# Designing a minibinder for a polymerase beta nucleotidyltransferase domain protein

The target is a bacterial polymerase beta nucleotidyltransferase domain-containing protein.

Target sequence: MSNIFPEFDENGDLPVGIYEATLQEILERFGNGSLQRQLVSQRLKKIFRLAQSTNQLRRFIIYGSFVTDKQNPNDVDIFLVMGDDFDKKSLQGDVKRIFEHLESETDIGASIFWMLKSSVALDEKTFVEGWQIKRGRNRRGIVEVKINDSK

Starting binder sequence: NFRTYGLTEEEIEEIVDRFMKRVDKYGPISLERFKNDARAIAHMRYDMDYEEAEEGLIPVVEEYQERLRRR

Co-folded model of the target and the binder:
């Protein structure tokens, strides 16, 4: 078992912070707690592969109930940062679907939002605050997939 | 000021100011790309789901376009 992730706090959340790990390490920690988590893990694997296939993936962030102690999260919440050469209109098939929020939600079971890297860079140090919603929700930890270009 | 379409006037200004800094540094992006990126901010920062963000973006888009015209 990996010790990359701290124990959940009293609310069932990761302590505030960004926890960077490989997809394998993330799935070992979060992907085995129930049949639903195993199903969501398969979706997550496919989504990561598709996002990587664009060659424009810069950050892959997982948040929401999947990275809490909730027994049966219904889906997975994903935020993607894409390189500024990324063009959704040039994509087809399943790769394009992960960038269409409503299709991803209904057909894949994932809530996916994304933005261009230059839009993120203008948010500077307050970018973490943007992940931890301004409108009064309790802040909680999020998980970032290490992007390995060794292939 | 008061809220329109689920975002306050201050929240609208915060979003548009962010993109105007980008415009000043790198030039404007297409309206389609602006809408996509602003929707992500509305979700992540202001706790809006996709439909709420689409409605909340109406005044954001109007303000962005007005600011571009004034440049």
């Amino acid at each position: 078992m990996s010790n990359i992730f701290p124990e959940f706090d009293e609310n069932g959340d990761l302590p505030v912070g960004i926890y960077e790990a490989t997809l394998q390490e993330i799935l070992e920690r979060f992907g085995n707690g129930s049949l639903q988590r195993q199903l969501v893990s398969q979706r997550l694997k496919k989504i990561f592969r598709l996002a990587q296939s664009t060659n424009q993936l810069r950050r892959f962030i997982i948040y929401g109930s999947f990275v809490t102690d909730k027994q049966n999260p219904n889906d997975v919440d994903i935020f993607l940062v894409m390189g500024d050469d990324f063009d959704k209109k040039s994509l087809q098939g399943d790769v394009k679907r992960i960038f269409e929020h409503l299709e991803s939600e209904t057909d894949i079971g994932a809530s996916i939002f994304w933005m261009l890297k230059s839009s993120v860079a203008l948010d500077e140090k307050t970018f973490v605050e943007g992940w931890q919603i301004k409108r009064g929700r309790n802040r909680r930890g999020i998980v970032e997939v290490k992007i390995n270009d060794s292939k | 000021n008061f809220r329109t379409y689920g975002l306050t006037e201050e929240e609208i200004e915060e979003i548009v100011d962010r993109f105007m800094k980008r415009v000043d540094k790198y030039g404007p992006i297409s309206l389609e790309r602006f809408k996509n990126d602003a929707r992500a901010i509305a979700h992540m920062r202001y706790d809006m789901d996709y439909e709420e963000a689409e409605e909340g973006l109406i005044p954001v888009v109007e303000e962005y376009q007005e600011r571009l015209r004034r440049r």

All structures and binding effects described here come from computational models, and none is an experimental finding.

## Helices 2 and 3

With the starting binder as the reference, the first design makes D37N in helix 2. D37 lies against the target's M115 and S119, hydrogen bonding to S119 and the L116 backbone. Predicted binding is much weaker, and no reliable bound arrangement emerges. Asparagine is similar in size, which suggests that the carboxylate's charge or its two acceptor oxygens matter.

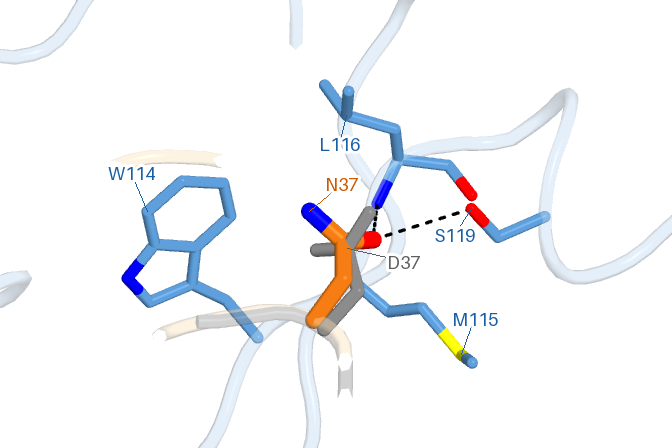
D37N near target W114, M115, L116 and S119, with the old side chain gray, the new one orange and target residues blue. Here and below, any dashes link polar atoms that lie close in one sampled model; only those that persist from model to model count as bonds in the text.

Y50E changes a helix 3 tyrosine that rests on the target's H101 and L102. This is a far poorer predicted binder. E50 keeps H101 but loses L102, probably because a charged side chain covers leucine less well than a ring does.

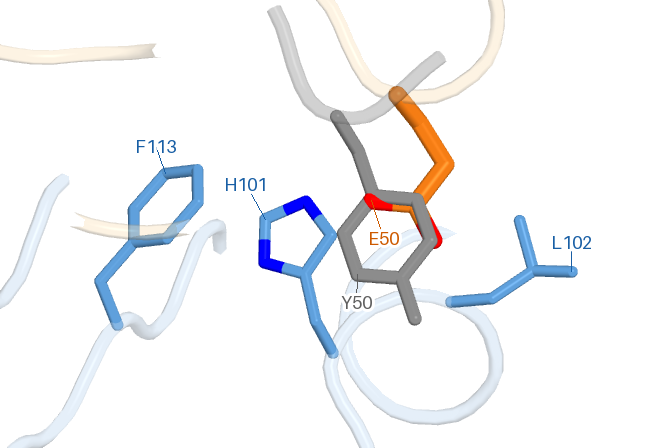
Y50E with target H101, L102 and F113.

L7Q/D37Q/R45W alters three sites. L7 grazes target R135, D37 makes the bonds described above, and R45 hydrogen bonds to the backbones of target T126 and K134, close to the lysine's like charge. Predicted binding is greatly reduced. The model cannot place the binder confidently, and although losing D37 again is a plausible cause, the edits cannot be separated.

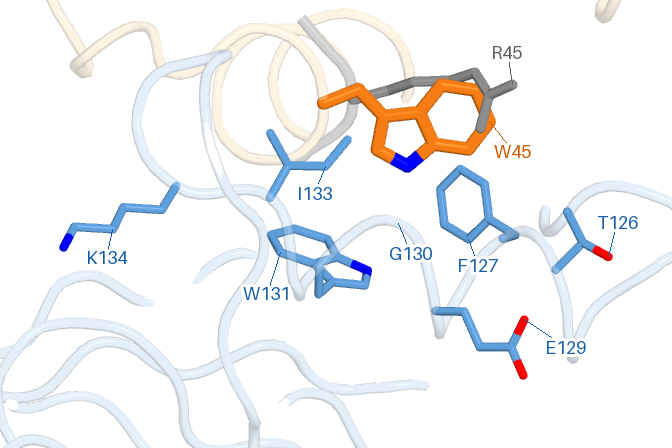
R45W with target T126, F127, W131, K134 and their neighbors.

M44F replaces a methionine nestled among the target's Y63, F79 and W131. Predicted binding is weaker. F44 additionally reaches F113, F127 and G130, but the binder's R39 and A40 lose target F113, and D37 loses its bond to L116. The rigid ring may gain its contacts by displacing the surrounding helix.

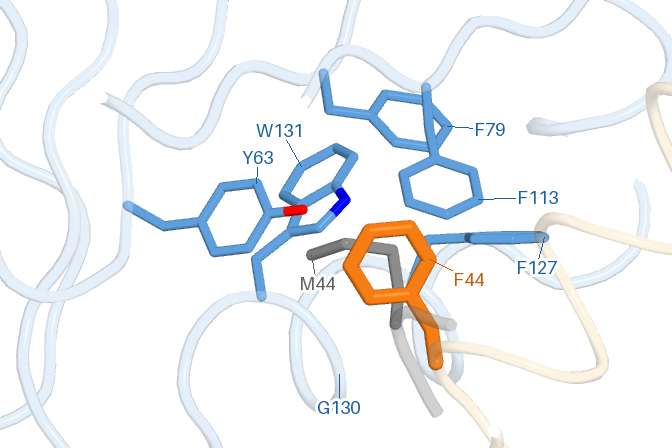
M44F among target Y63, F79, F113, F127, G130 and W131.

## Helix 1 and the target's aromatic patch

R18Y edits a helix 1 arginine that forms a salt bridge with target D123. Predicted binding is stronger, and this design becomes the reference. Y18 hydrogen bonds to the target's S119 backbone and lies against F127, which the binder's M44 now also touches, though D37 loses some contacts. Covering an aromatic surface while making a hydrogen bond appears to be worth more than the salt bridge.

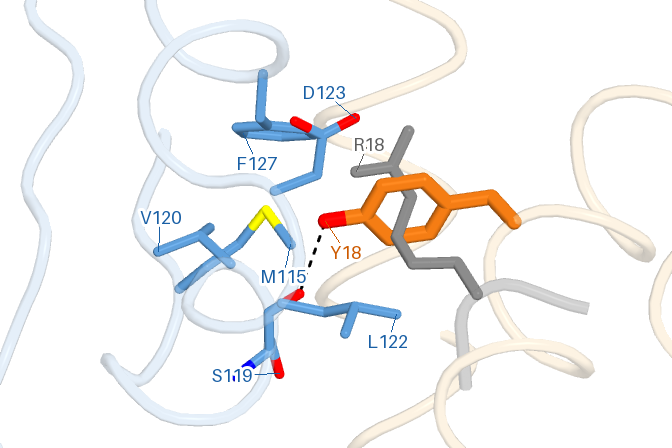
R18Y with target S119, L122, D123, F127 and nearby residues.

In the new reference, M44 contacts the target's F127, G130 and W131, and the next edit is M44I. The result is a poorer predicted binder. I44 retains G130 and W131 but misses F127. Together with M44F, this suggests that the site prefers a long, flexible, unbranched side chain.

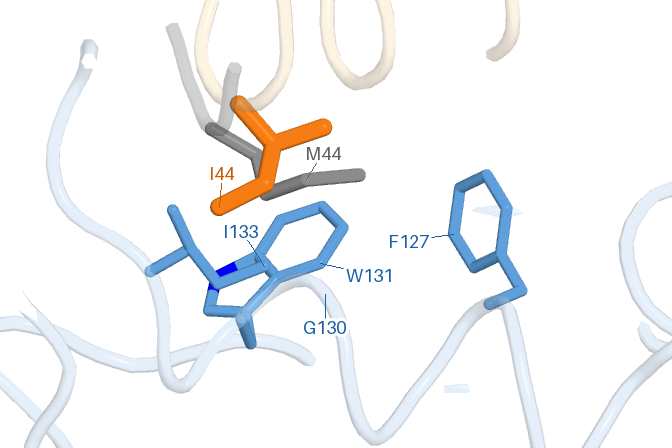
M44I with target F127, G130, W131 and I133.

In Y26L/R33M/M44H, the outgoing Y26 brushes target A121 and L122, R33 touches L116 and hydrogen bonds to S118 and S119, and M44 sits as before. Predicted binding is much weaker. L26 meets S118, M33 touches W114 and L116 without the serine bonds, and H44 bonds to the G130 backbone but loses F127. Lost hydrogen bonds and a more polar residue at 44 could both contribute.

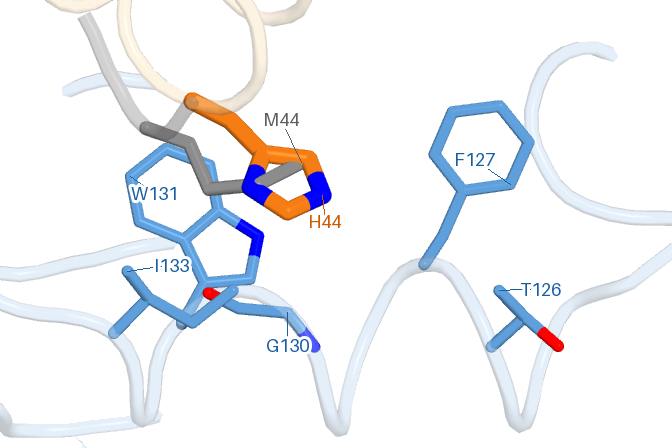
M44H with target T126, F127, G130, W131 and I133.

Y18M/H43Y/Y46F removes the tyrosine at target S119 and F127, along with a histidine that hydrogen bonds to target Y63 and touches F113 and W131. Y46 has no lasting target contact. Predicted binding is reduced. Neither M18 nor F46 holds a contact, and Y43 keeps F113 and W131 but loses Y63. The losses at 18 and 43 are both reasonable explanations.

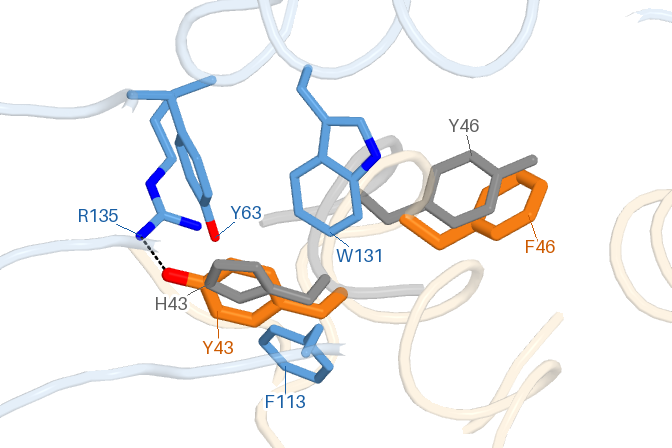
H43Y and Y46F with target Y63, F113, W131 and R135.

## The target strand and the helix 3 surface

N36W changes an asparagine that lies against W114, in a target strand, and hydrogen bonds to its backbone. Predicted binding is weaker. W36 preserves both interactions, so the local contacts do not explain the result. Farther away, Y18 loses target F127, hinting that the extra bulk shifts the binder.

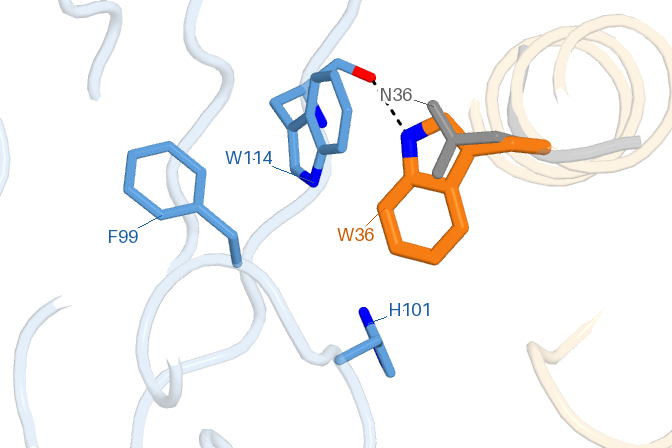
N36W with target F99, H101 and W114.

E52Q neutralizes a helix 3 residue with no persistent target contact. Predicted binding is essentially unchanged, and the reference stands. Q52 also stays clear of the target, so this charge seems to matter little.

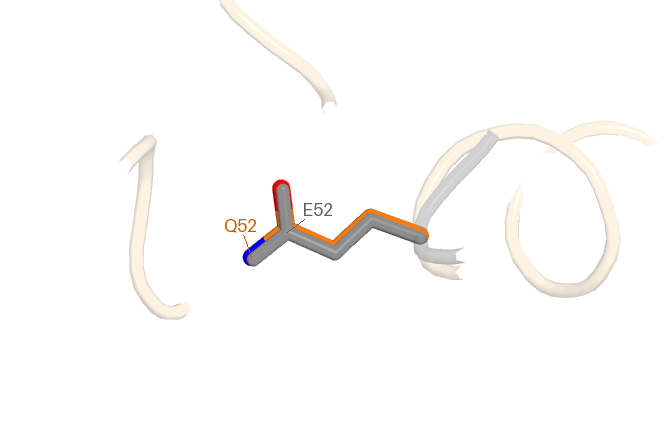
E52Q, with no target residue near enough to be drawn.

Y50D returns to the tyrosine on target H101 and L102. Predicted binding is sharply reduced. D50 hydrogen bonds to H101 and still touches L102, but brings its negative charge near target E105. Both acids tried here fare badly, suggesting a need for a broad, uncharged side chain.

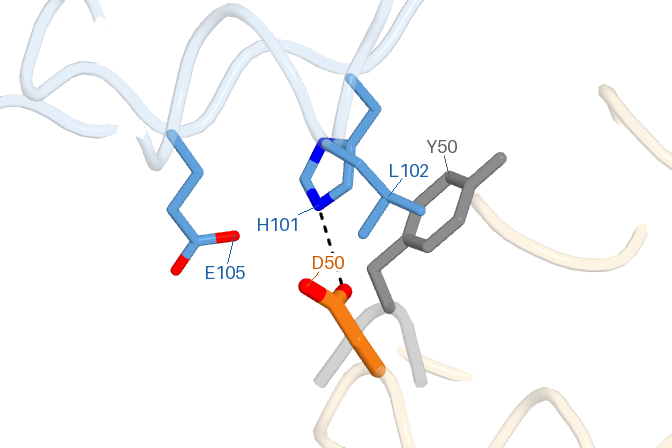
Y50D with target H101, L102 and E105.

## Helix 2 and its surroundings

F2N/H43N/Y46N replaces two residues without stable target contacts, plus the histidine beside target Y63, F113 and W131. This design is a poorer predicted binder. N2 and N46 remain unengaged, while N43 keeps the Y63 bond and F113 but loses W131. Histidine may suit the site by supplying both a hydrogen bond and a ring, though the other edits could affect the binder's fold.

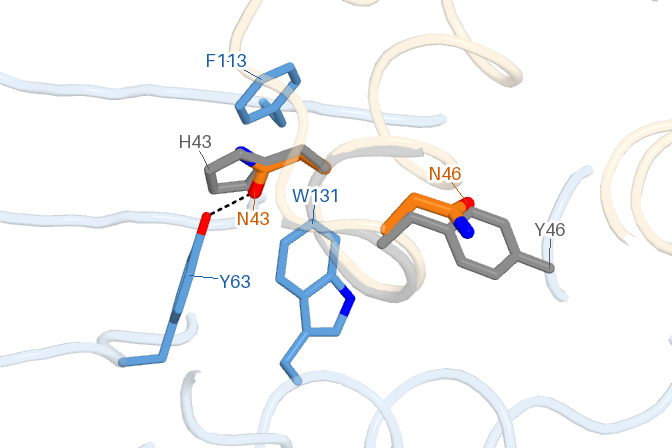
H43N and Y46N with target Y63, F113 and W131.

I41F edits a helix 2 isoleucine that touches target F127. Predicted binding is improved, making this the reference, with R18Y retained. F41 meets the same residue, perhaps more snugly as one ring against another. Meanwhile Y18 gains target L122, and the binder's R22 replaces R33 in bonding to S119.

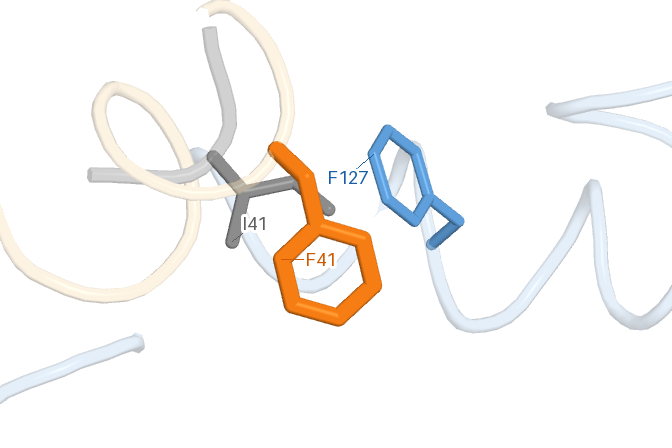
I41F beside target F127.

Next is N36R, where the asparagine now rests on target W114 and hydrogen bonds to both its backbone and its side chain. Predicted binding is far weaker. R36 still touches W114 but makes neither bond, and R33 loses its bond to the target's F86 backbone. Since tryptophan also fares worse, a compact polar side chain seems to fit best.

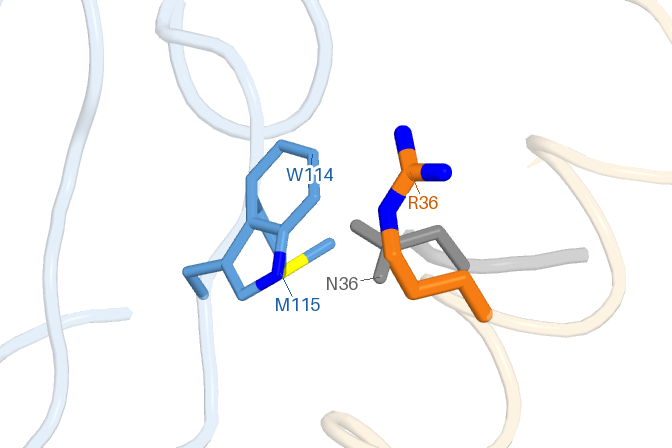
N36R with target W114 and M115.

## The rim of the interface

E51R reverses the charge of a helix 3 residue that only skims target L102. Predicted binding is about the same, and the edit is not kept. R51 lies more fully against L102, but this contact apparently adds little.

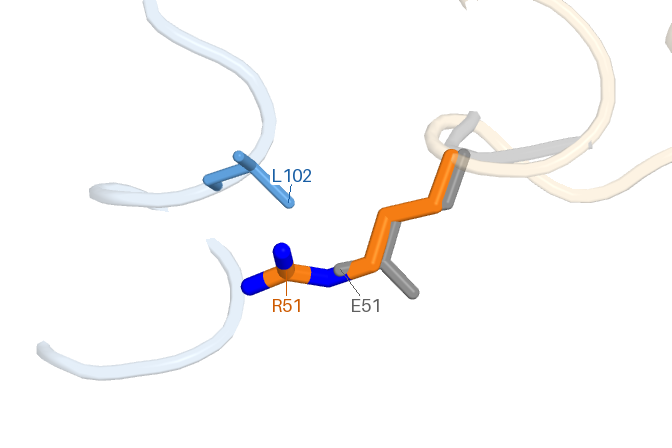
E51R beside target L102.

N1S/I29L/E51R combines that charge reversal with edits to N1, which has no regular target contact, and I29, a loop residue just within reach of target L116. This is a better predicted binder, and all three edits are kept. S1 stays unengaged, L29 lightly touches L116 and S119, R51 meets L102, and the binder's A40 gains target W131. E51R alone was neutral, so the gain presumably involves the other edits or the combination, but the contacts do not settle which.

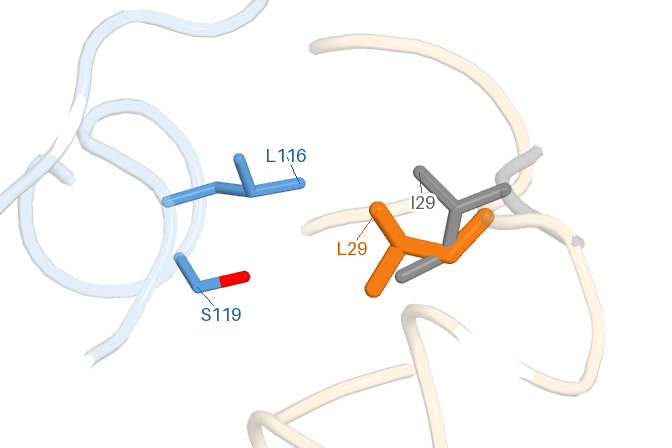
I29L with target L116 and S119.

## What the target wants

The best design carries N1S/R18Y/I29L/I41F/E51R. Its predicted binding is much stronger than the starting binder's, and its interface is modelled with confidence.

Final binder sequence: SFRTYGLTEEEIEEIVDYFMKRVDKYGPLSLERFKNDARAFAHMRYDMDYREAEEGLIPVVEEYQERLRRR

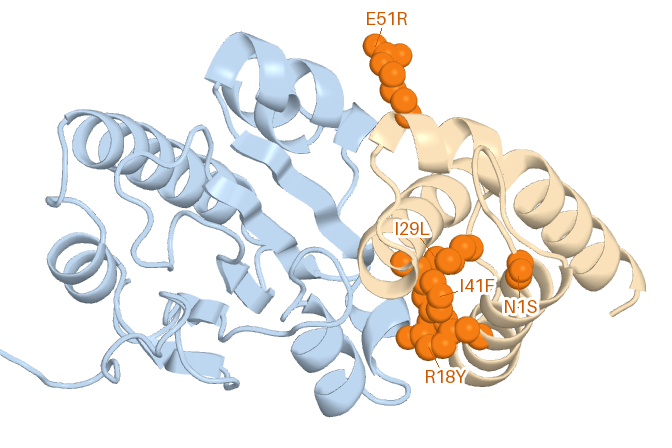
The final complex, with the target pale blue, the binder pale orange and side chains that differ from the start as orange spheres.

The predictions favor small polar residues on helix 2 facing the target's W114 to S119 segment: asparagine at 36 to hydrogen bond with W114, and aspartate at 37 for S119 and the L116 backbone. The binder's R22 and R33 add hydrogen bonds nearby, though neither was edited alone.

Around target F127 and W131, the predictions favor tyrosine at 18, phenylalanine at 41 and flexible methionine at 44. Histidine at 43 links this patch to target Y63, with less direct evidence because it was only changed alongside other residues. Tyrosine at 50 covers target H101 and L102, while binder positions 51 and 52 tolerate the charge changes tried.

The edits to avoid, by these predictions, are amides at 37, acids at 50, large side chains at 36, and rings or branching at 44. Additional contacts alone are no assurance of stronger predicted binding.